The target was a polymer-forming cytoskeletal protein from Clostridium botulinum, or possibly one domain of it.

Target sequence: MLKGVINVIIDDKYMINESIKENIEVIKEGQLEIHGILTGDIYLKDNASLEHHGIINGSIYLYDNSKATLHGTINGDVINKGGTLEILGIVDEKVININGKTIINKDAIVGKERYIETVEL

Its binding site spanned several strands and their adjoining loops, and the binder was an antibody Fv, numbered here sequentially along each chain.

Starting design: VH: EVQLVQSGAEVKKPGESLKISCKGSGYNFTKSFMGWVRQMPGKGLEWMGIIFPLSPHGRYSPSFQGQVTISADKSITTAYLQWSSLKASDTAMYYCARVEVNSETLLVRLWGQGTLVTVSS VL: DIVMTQTPLSSPVTLGQPASISCRSSQSLYNSLDINVLSWLQQRPGQPPRLLIYEASNRASGVPDRFSGSGAGTDFTLKISRVEAEDVGVYYCMQYYDIIRTFGGGTKVEIK

Folding the sequences together gives this model.
Amino acid sequence: MLKGVINVIIDDKYMINESIKENIEVIKEGQLEIHGILTGDIYLKDNASLEHHGIINGSIYLYDNSKATLHGTINGDVINKGGTLEILGIVDEKVININGKTIINKDAIVGKERYIETVEL
Amino acid sequence: EVQLVQSGAEVKKPGESLKISCKGSGYNFTKSFMGWVRQMPGKGLEWMGIIFPLSPHGRYSPSFQGQVTISADKSITTAYLQWSSLKASDTAMYYCARVEVNSETLLVRLWGQGTLVTVSS
Amino acid sequence: DIVMTQTPLSSPVTLGQPASISCRSSQSLYNSLDINVLSWLQQRPGQPPRLLIYEASNRASGVPDRFSGSGAGTDFTLKISRVEAEDVGVYYCMQYYDIIRTFGGGTKVEIK
């Protein structure tokens, strides 16, 4: 699977309950919910949203006006380029805030850091 | 050593509430899913639902949606199965099951010892 | 829901003879990584289930080599080459394609 090559485009409400290997782009106010395992990258555009309750092996990119609520584990980076990002679980690599609003919940772990209080970036 | 230890047998009356537990140890609780399985007397296995411990809510098989609540407390590495109002038909053996996560699959590798719930007038 | 259909319901066998159990799924169990996500479980009388076979054909740790799994897609088989007294119990197939699992109806193996 080639990094950055979009395999699946979502523009409605969609739920992943299984283990899949895809790079996913969510557009047109689409709503993605993950309860299984995704191996691949996620691109959130056009007011799209992500609710994550499982495991992602890959990185997440938030563009302008997108939203992500990340309860689960991300084995990769989370890069905010203009969305609203809340991290409540585990991000194995980095959280990078280029633009937009990023909140790291007090119980979240980023890299090896455990947060004691809510942190706004 | 990896262990799943369930709470003890319960004898209840119809209409009573109940919360049974499954304590996991010897593994990273927040990197695995926990499932719950019902086995009615003399019957086969029925998957009830599953939870990722960092998620605020579980996912349920259709016949169990709205009938039980699955939850987890990561601070004590414990998953729960809860009824608000028991029925006689809830009489069964209940197993927790650790869902092992690898890069490609979500395999049930380990089962708890079971909790017998008896609901009778 | 993925429906798992298991046959036979009962398999009485003479000690030392083979047993064969069939499992069919209502859809292919190949995941996106071409893995057949089908497992076989053993439940001895009065005990919790125990993993025997995963990915259709891989024996779990501690499982004797008289147990073998085969098949792909929608059709799977568990074989016991020589049934021993300790093999008495109920055997289940289980799909783990979806986080909401489903089981076959079970096959009771007993010594006749």

At the start, CDR-H2 covered target H53 to I55 and reached I90, CDR-H3 met target S19, I37 and I55, and the light-chain loops lay along target N17 to K21. All structures and binding outcomes came from a prediction model, and none from an assay.

Mutant 1 changed F to W at heavy-chain position 33 and L to Y at heavy-chain position 106, and was predicted to bind far more weakly than the start. F33 had grazed target H35, G36, G54 and I55, while L106 had rested on target I37. The mutant could not be placed reliably, so crowding by the larger rings was only a possibility.

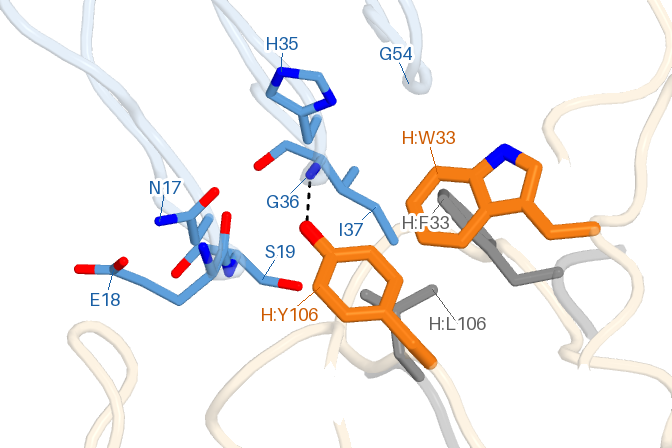
Heavy-chain L to Y at 106 and F to W at 33, with old side chains gray, new ones orange, and target residues including H35, G36 and I37 blue. The close-ups each come from a single predicted structure, whose polar contacts are dashed; the text follows the consensus of the predictions, so the two can differ.

Mutant 2, F to I at heavy-chain position 52 with I to L at light-chain position 99, was predicted to impair binding severely. F52 had covered target H53, G54, I55 and G72, and I99 had lain against target N17 and H35, pairing backbones with N17. No trustworthy complex emerged to show which mutation mattered.

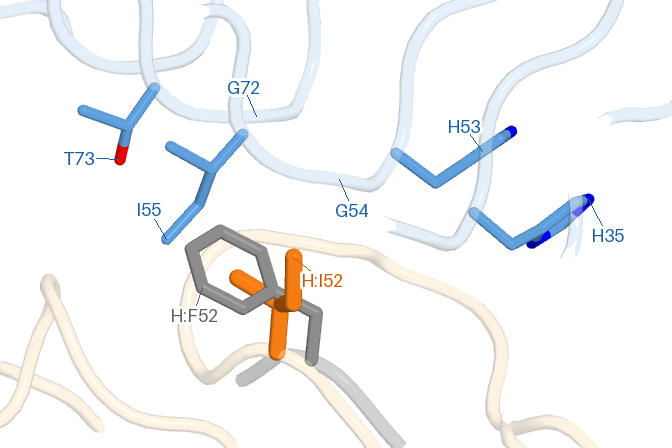
Heavy-chain F to I at 52, with target H53, G54, I55 and G72.

In mutant 3, D to Q at light-chain position 98 was predicted to weaken binding. Both side chains only brushed target N17, so the contacts did not explain the loss.

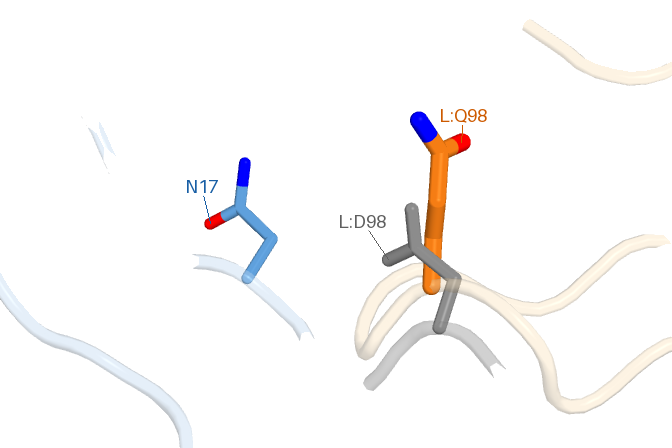
Light-chain D to Q at 98, beside target N17.

Mutant 4 carried T to D at heavy-chain position 105 and was predicted to bind more weakly. Either residue made only marginal contact with target S19 and I37. An added negative charge next to heavy-chain E104 may have been unfavorable, though no contact showed this.

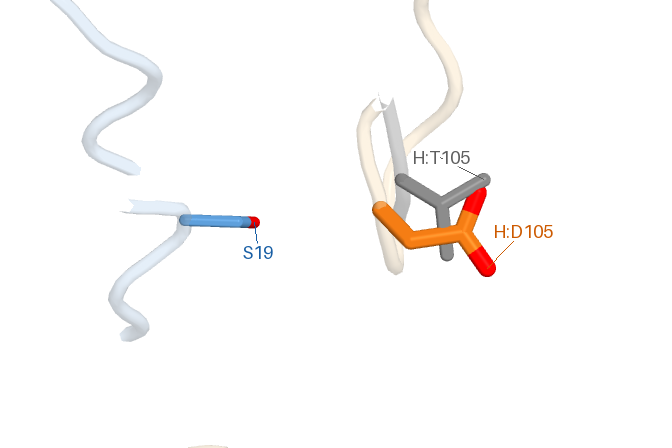
Heavy-chain T to D at 105, beside target S19.

L to F at light-chain position 33, mutant 5, was predicted to boost binding greatly. The leucine had packed against target K21 alone, whereas the ring also reached target S19, and neighboring light-chain S32 settled against K21. A broad, flat side chain probably covered this strand better. This mutant replaced the start as the running best.

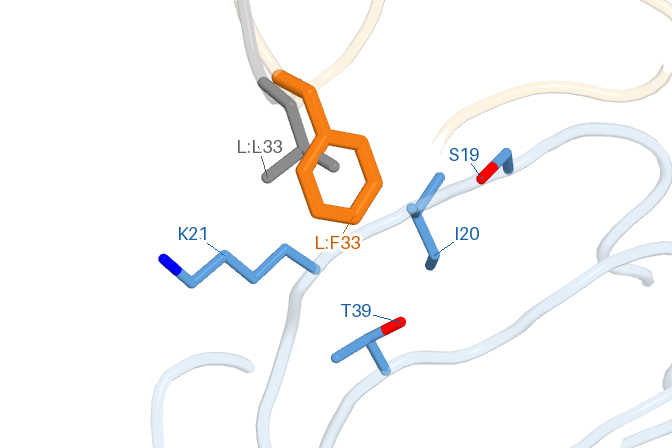
Light-chain L to F at 33, with target S19, I20, K21 and T39.

Mutant 6 combined S to I at heavy-chain position 103 with I to H at light-chain position 99, which was predicted to diminish binding. Where S103 had only skimmed the surface, I103 packed against target T39 and made a backbone hydrogen bond to target S19. H99, however, lost the isoleucine's backbone pairing with target N17 and its packing against target H35, which may have outweighed the gains.

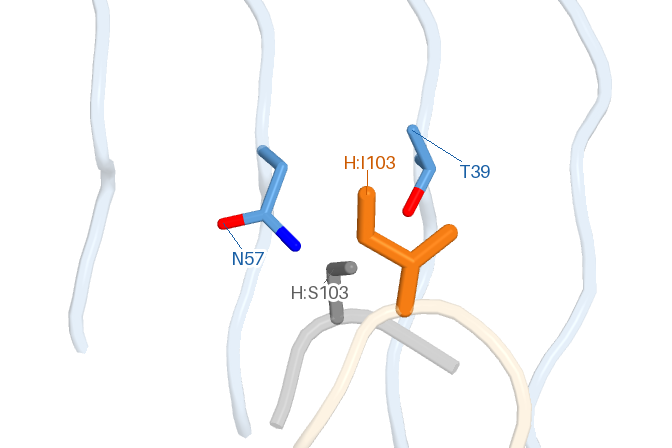
Heavy-chain S to I at 103, with target T39 and N57.

Mutant 7, with L to V at heavy-chain position 54 and Y to R at light-chain position 97, was predicted to bind more tightly. R97 kept the tyrosine's packing against target E18 and added a salt bridge to it. V54 retained target I90 and picked up G72, which heavy-chain F52 relinquished. Charge pairing was a plausible cause, although the mutations were not separated. Both were carried forward.

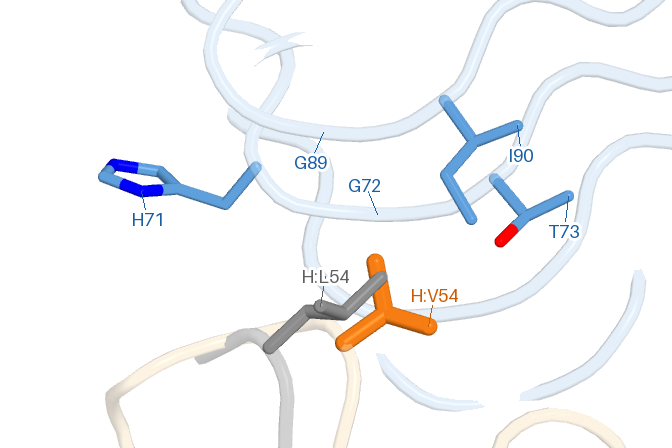
Heavy-chain L to V at 54, with target H71, G72 and I90.

Mutant 8 introduced K to R at heavy-chain position 31, a mutation predicted to impair binding. The lysine had held no lasting contact, and the arginine formed a salt bridge with target D92. Meanwhile heavy-chain V54 left target I90 and heavy-chain H57 left target H53, so the new charge pair may have cost more in packing than it returned.

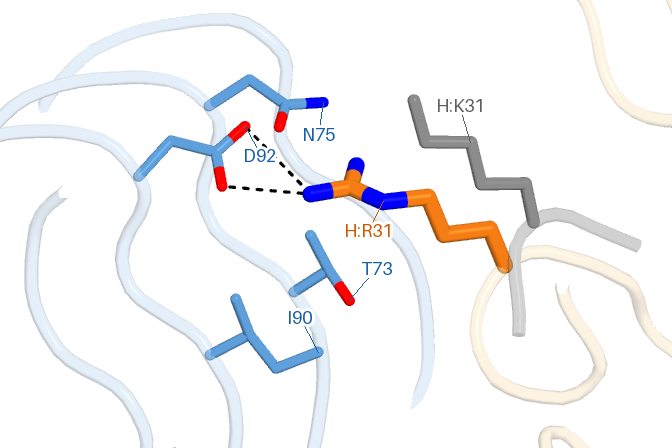
Heavy-chain K to R at 31, with target N75, I90 and D92.

Mutant 9 changed F to L at light-chain position 33 and R to Y at light-chain position 97, and was predicted to bind much more weakly than the running best. In that design, F33 lay against target I20 and K21. L33 reached only K21, and Y97 touched target E18 without a salt bridge. Both losses probably contributed.

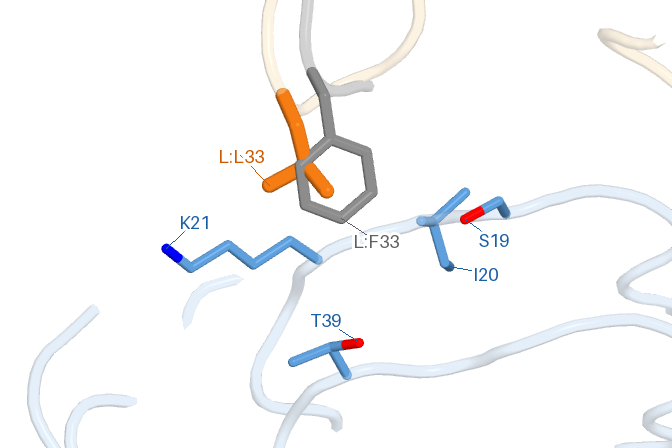
Light-chain F to L at 33, with target S19, I20 and K21.

In mutant 10, F to V at light-chain position 33 and R to Y at light-chain position 97 were predicted to weaken binding sharply. The valine, apparently too short, made no stable contact where the ring had met target I20 and K21. The salt bridge to target E18 was again absent.

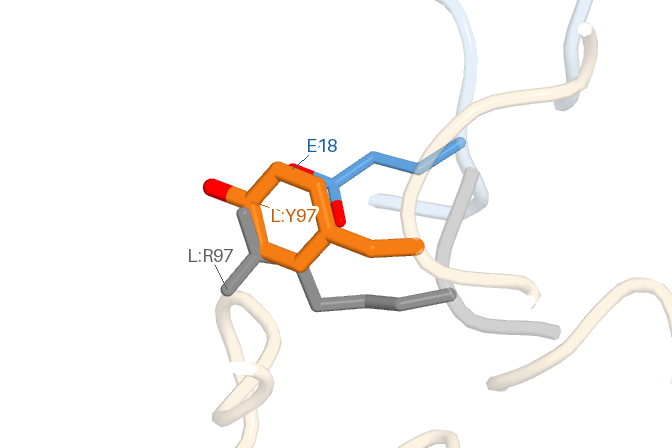
Light-chain R to Y at 97, beside target E18.

Mutant 11 paired F to Y at heavy-chain position 52 with V to L at heavy-chain position 54, and was predicted to leave binding about unchanged. Y52 kept target G54 and I55, added H53 and G72, and hydrogen-bonded to T73 where the phenylalanine had packed. L54 held target I90 but lost G72, and heavy-chain H57 left target H53. The exchanges seemed to cancel, and the running best stood.

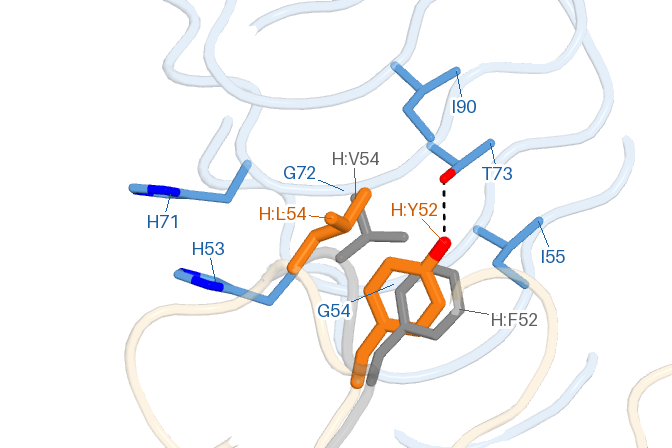
Heavy-chain F to Y at 52 and V to L at 54, with target H53, G72, T73 and I90.

Mutant 12 carried three heavy-chain mutations, K to R at position 31, F to N at position 52 and V to L at position 54, together predicted to strengthen binding. R31 formed the salt bridge to target D92 that the lysine lacked. N52 traded ring packing against target G54, I55 and T73 for a hydrogen bond to the backbone of target H53, and heavy-chain F33 took up G54. L54, like the valine, held target G72 and I90. Since R31 alone had fared worse, the smaller residue at 52 or the longer one at 54 may have let the salt bridge coexist with I90 packing. All three entered the running best.

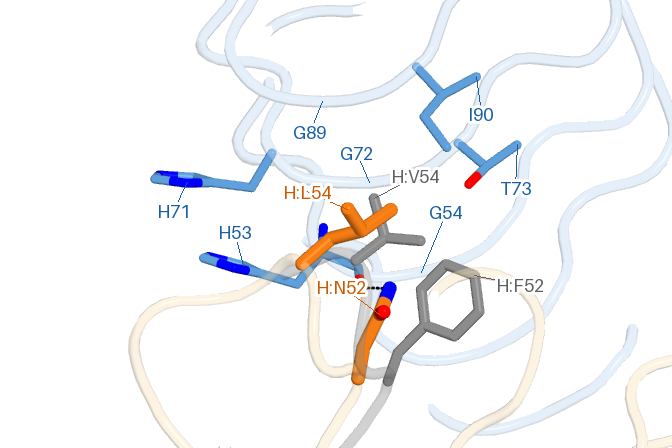
Heavy-chain V to L at 54 and F to N at 52, with target H53, G54, G72 and I90.

N to S at light-chain position 31 and S to L at light-chain position 32, mutant 13, were predicted to diminish binding. Position 31 lost a faint contact with target S19. L32 still packed against target I20 but lacked the serine's hydrogen bond to the backbone of target K21, a likely cost despite new contacts elsewhere.

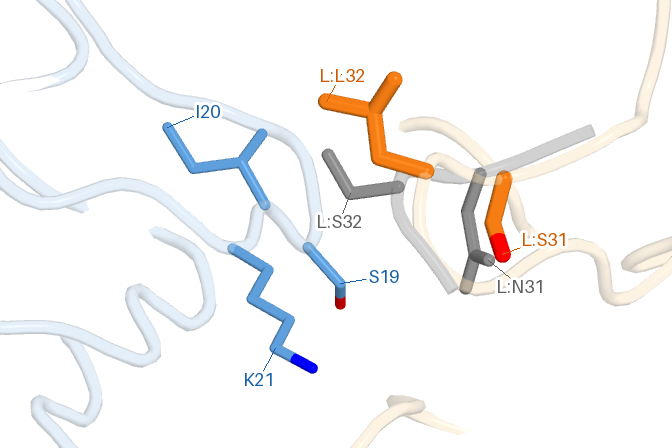
Light-chain S to L at 32 and N to S at 31, with target S19, I20 and K21.

Mutant 14, F to K at heavy-chain position 33, was predicted to bind far more weakly. The lysine hydrogen-bonded to the backbone of target H35 but gave up the ring's packing against target G54 and I55, while heavy-chain L54 lost target G72. A charged group probably suited this nonpolar patch poorly.

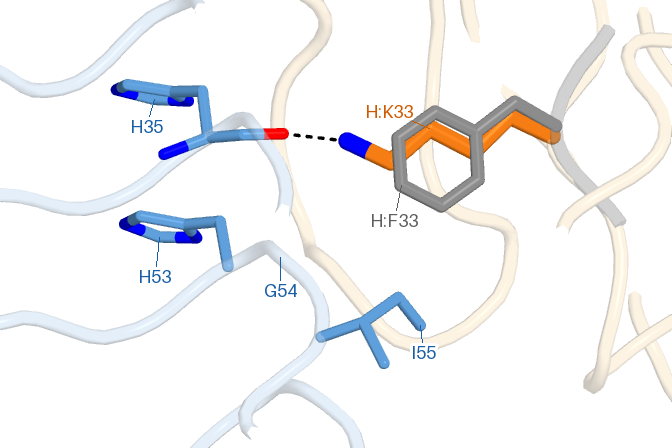
Heavy-chain F to K at 33, with target H35, G54 and I55.

Mutant 15 combined S to I at heavy-chain position 55, F to N at light-chain position 33 and I to L at light-chain position 99, and was predicted to impair binding greatly. The new isoleucine packed against target H53 and H71 but lost the serine's hydrogen bond to H53. N33 scarcely reached the target where the ring had covered K21 and T39. L99 preserved the contacts of I99 and added target G36, making the other mutations the likelier causes.

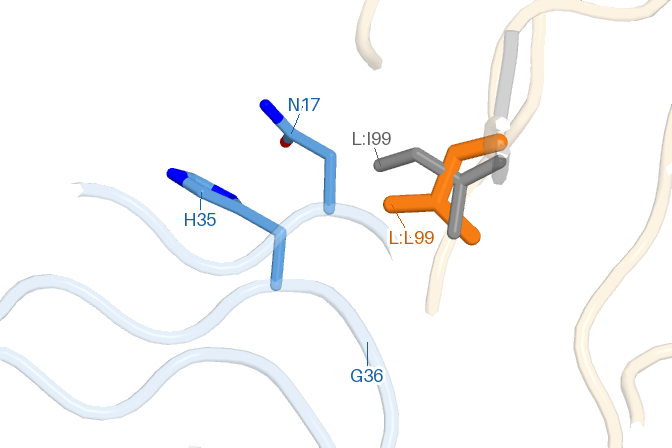
Light-chain I to L at 99, with target N17, H35 and G36.

Mutant 16 made three light-chain mutations, S to F at position 32, R to K at position 97 and I to P at position 99, and was predicted to bind much more weakly. F32 spread over target I20, K21 and E22 but lost the hydrogen bond to K21. K97, though still positive, no longer formed a salt bridge with target E18. P99, lacking a backbone NH, lost the pairing with target N17 and also left H35. Any of these could have contributed.

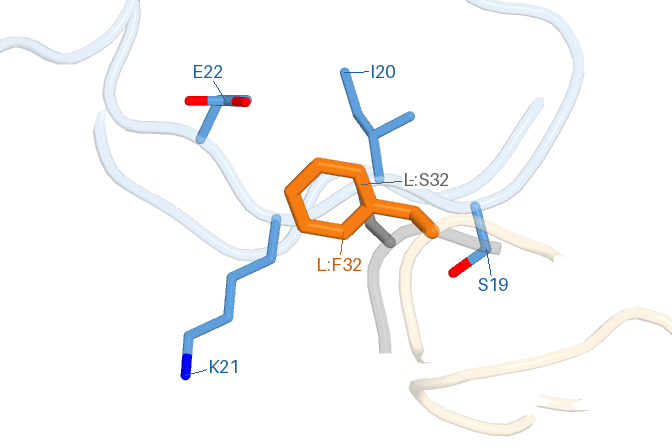
Light-chain S to F at 32, with target I20, K21 and E22.

The overall best was mutant 12, predicted to bind far more tightly than the start, with a confidently modelled interface. It differed from the start by heavy-chain R31 and N52 and light-chain F33 and R97.

Final design: VH: EVQLVQSGAEVKKPGESLKISCKGSGYNFTRSFMGWVRQMPGKGLEWMGIINPLSPHGRYSPSFQGQVTISADKSITTAYLQWSSLKASDTAMYYCARVEVNSETLLVRLWGQGTLVTVSS VL: DIVMTQTPLSSPVTLGQPASISCRSSQSLYNSFDINVLSWLQQRPGQPPRLLIYEASNRASGVPDRFSGSGAGTDFTLKISRVEAEDVGVYYCMQYRDIIRTFGGGTKVEIK

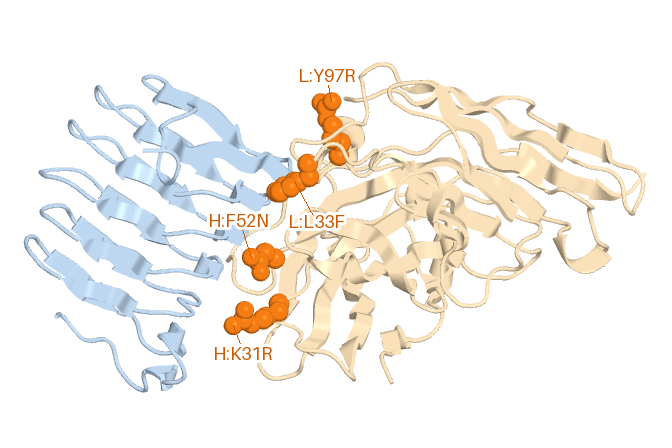
The final complex, with the target pale blue, the binder pale orange, and side chains that differ from the start as orange spheres.

At light-chain positions, the predictions favored an aromatic ring at 33 over target K21, arginine at 97 against target E18, serine at 32 bonding to the target backbone, and isoleucine at 99 pairing with target N17. At heavy-chain positions, they favored phenylalanine at 33 over target G54 and I55, an aliphatic residue at 54 against target I90, and serine at 55 bonding to target H53, though several of these preferences rested on combined mutations. Heavy-chain arginine at 31, facing target D92, was favored only alongside N52 and L54. The predictions argued against a charge at heavy-chain 33, smaller side chains at light-chain 33, and trading existing hydrogen bonds for extra bulk.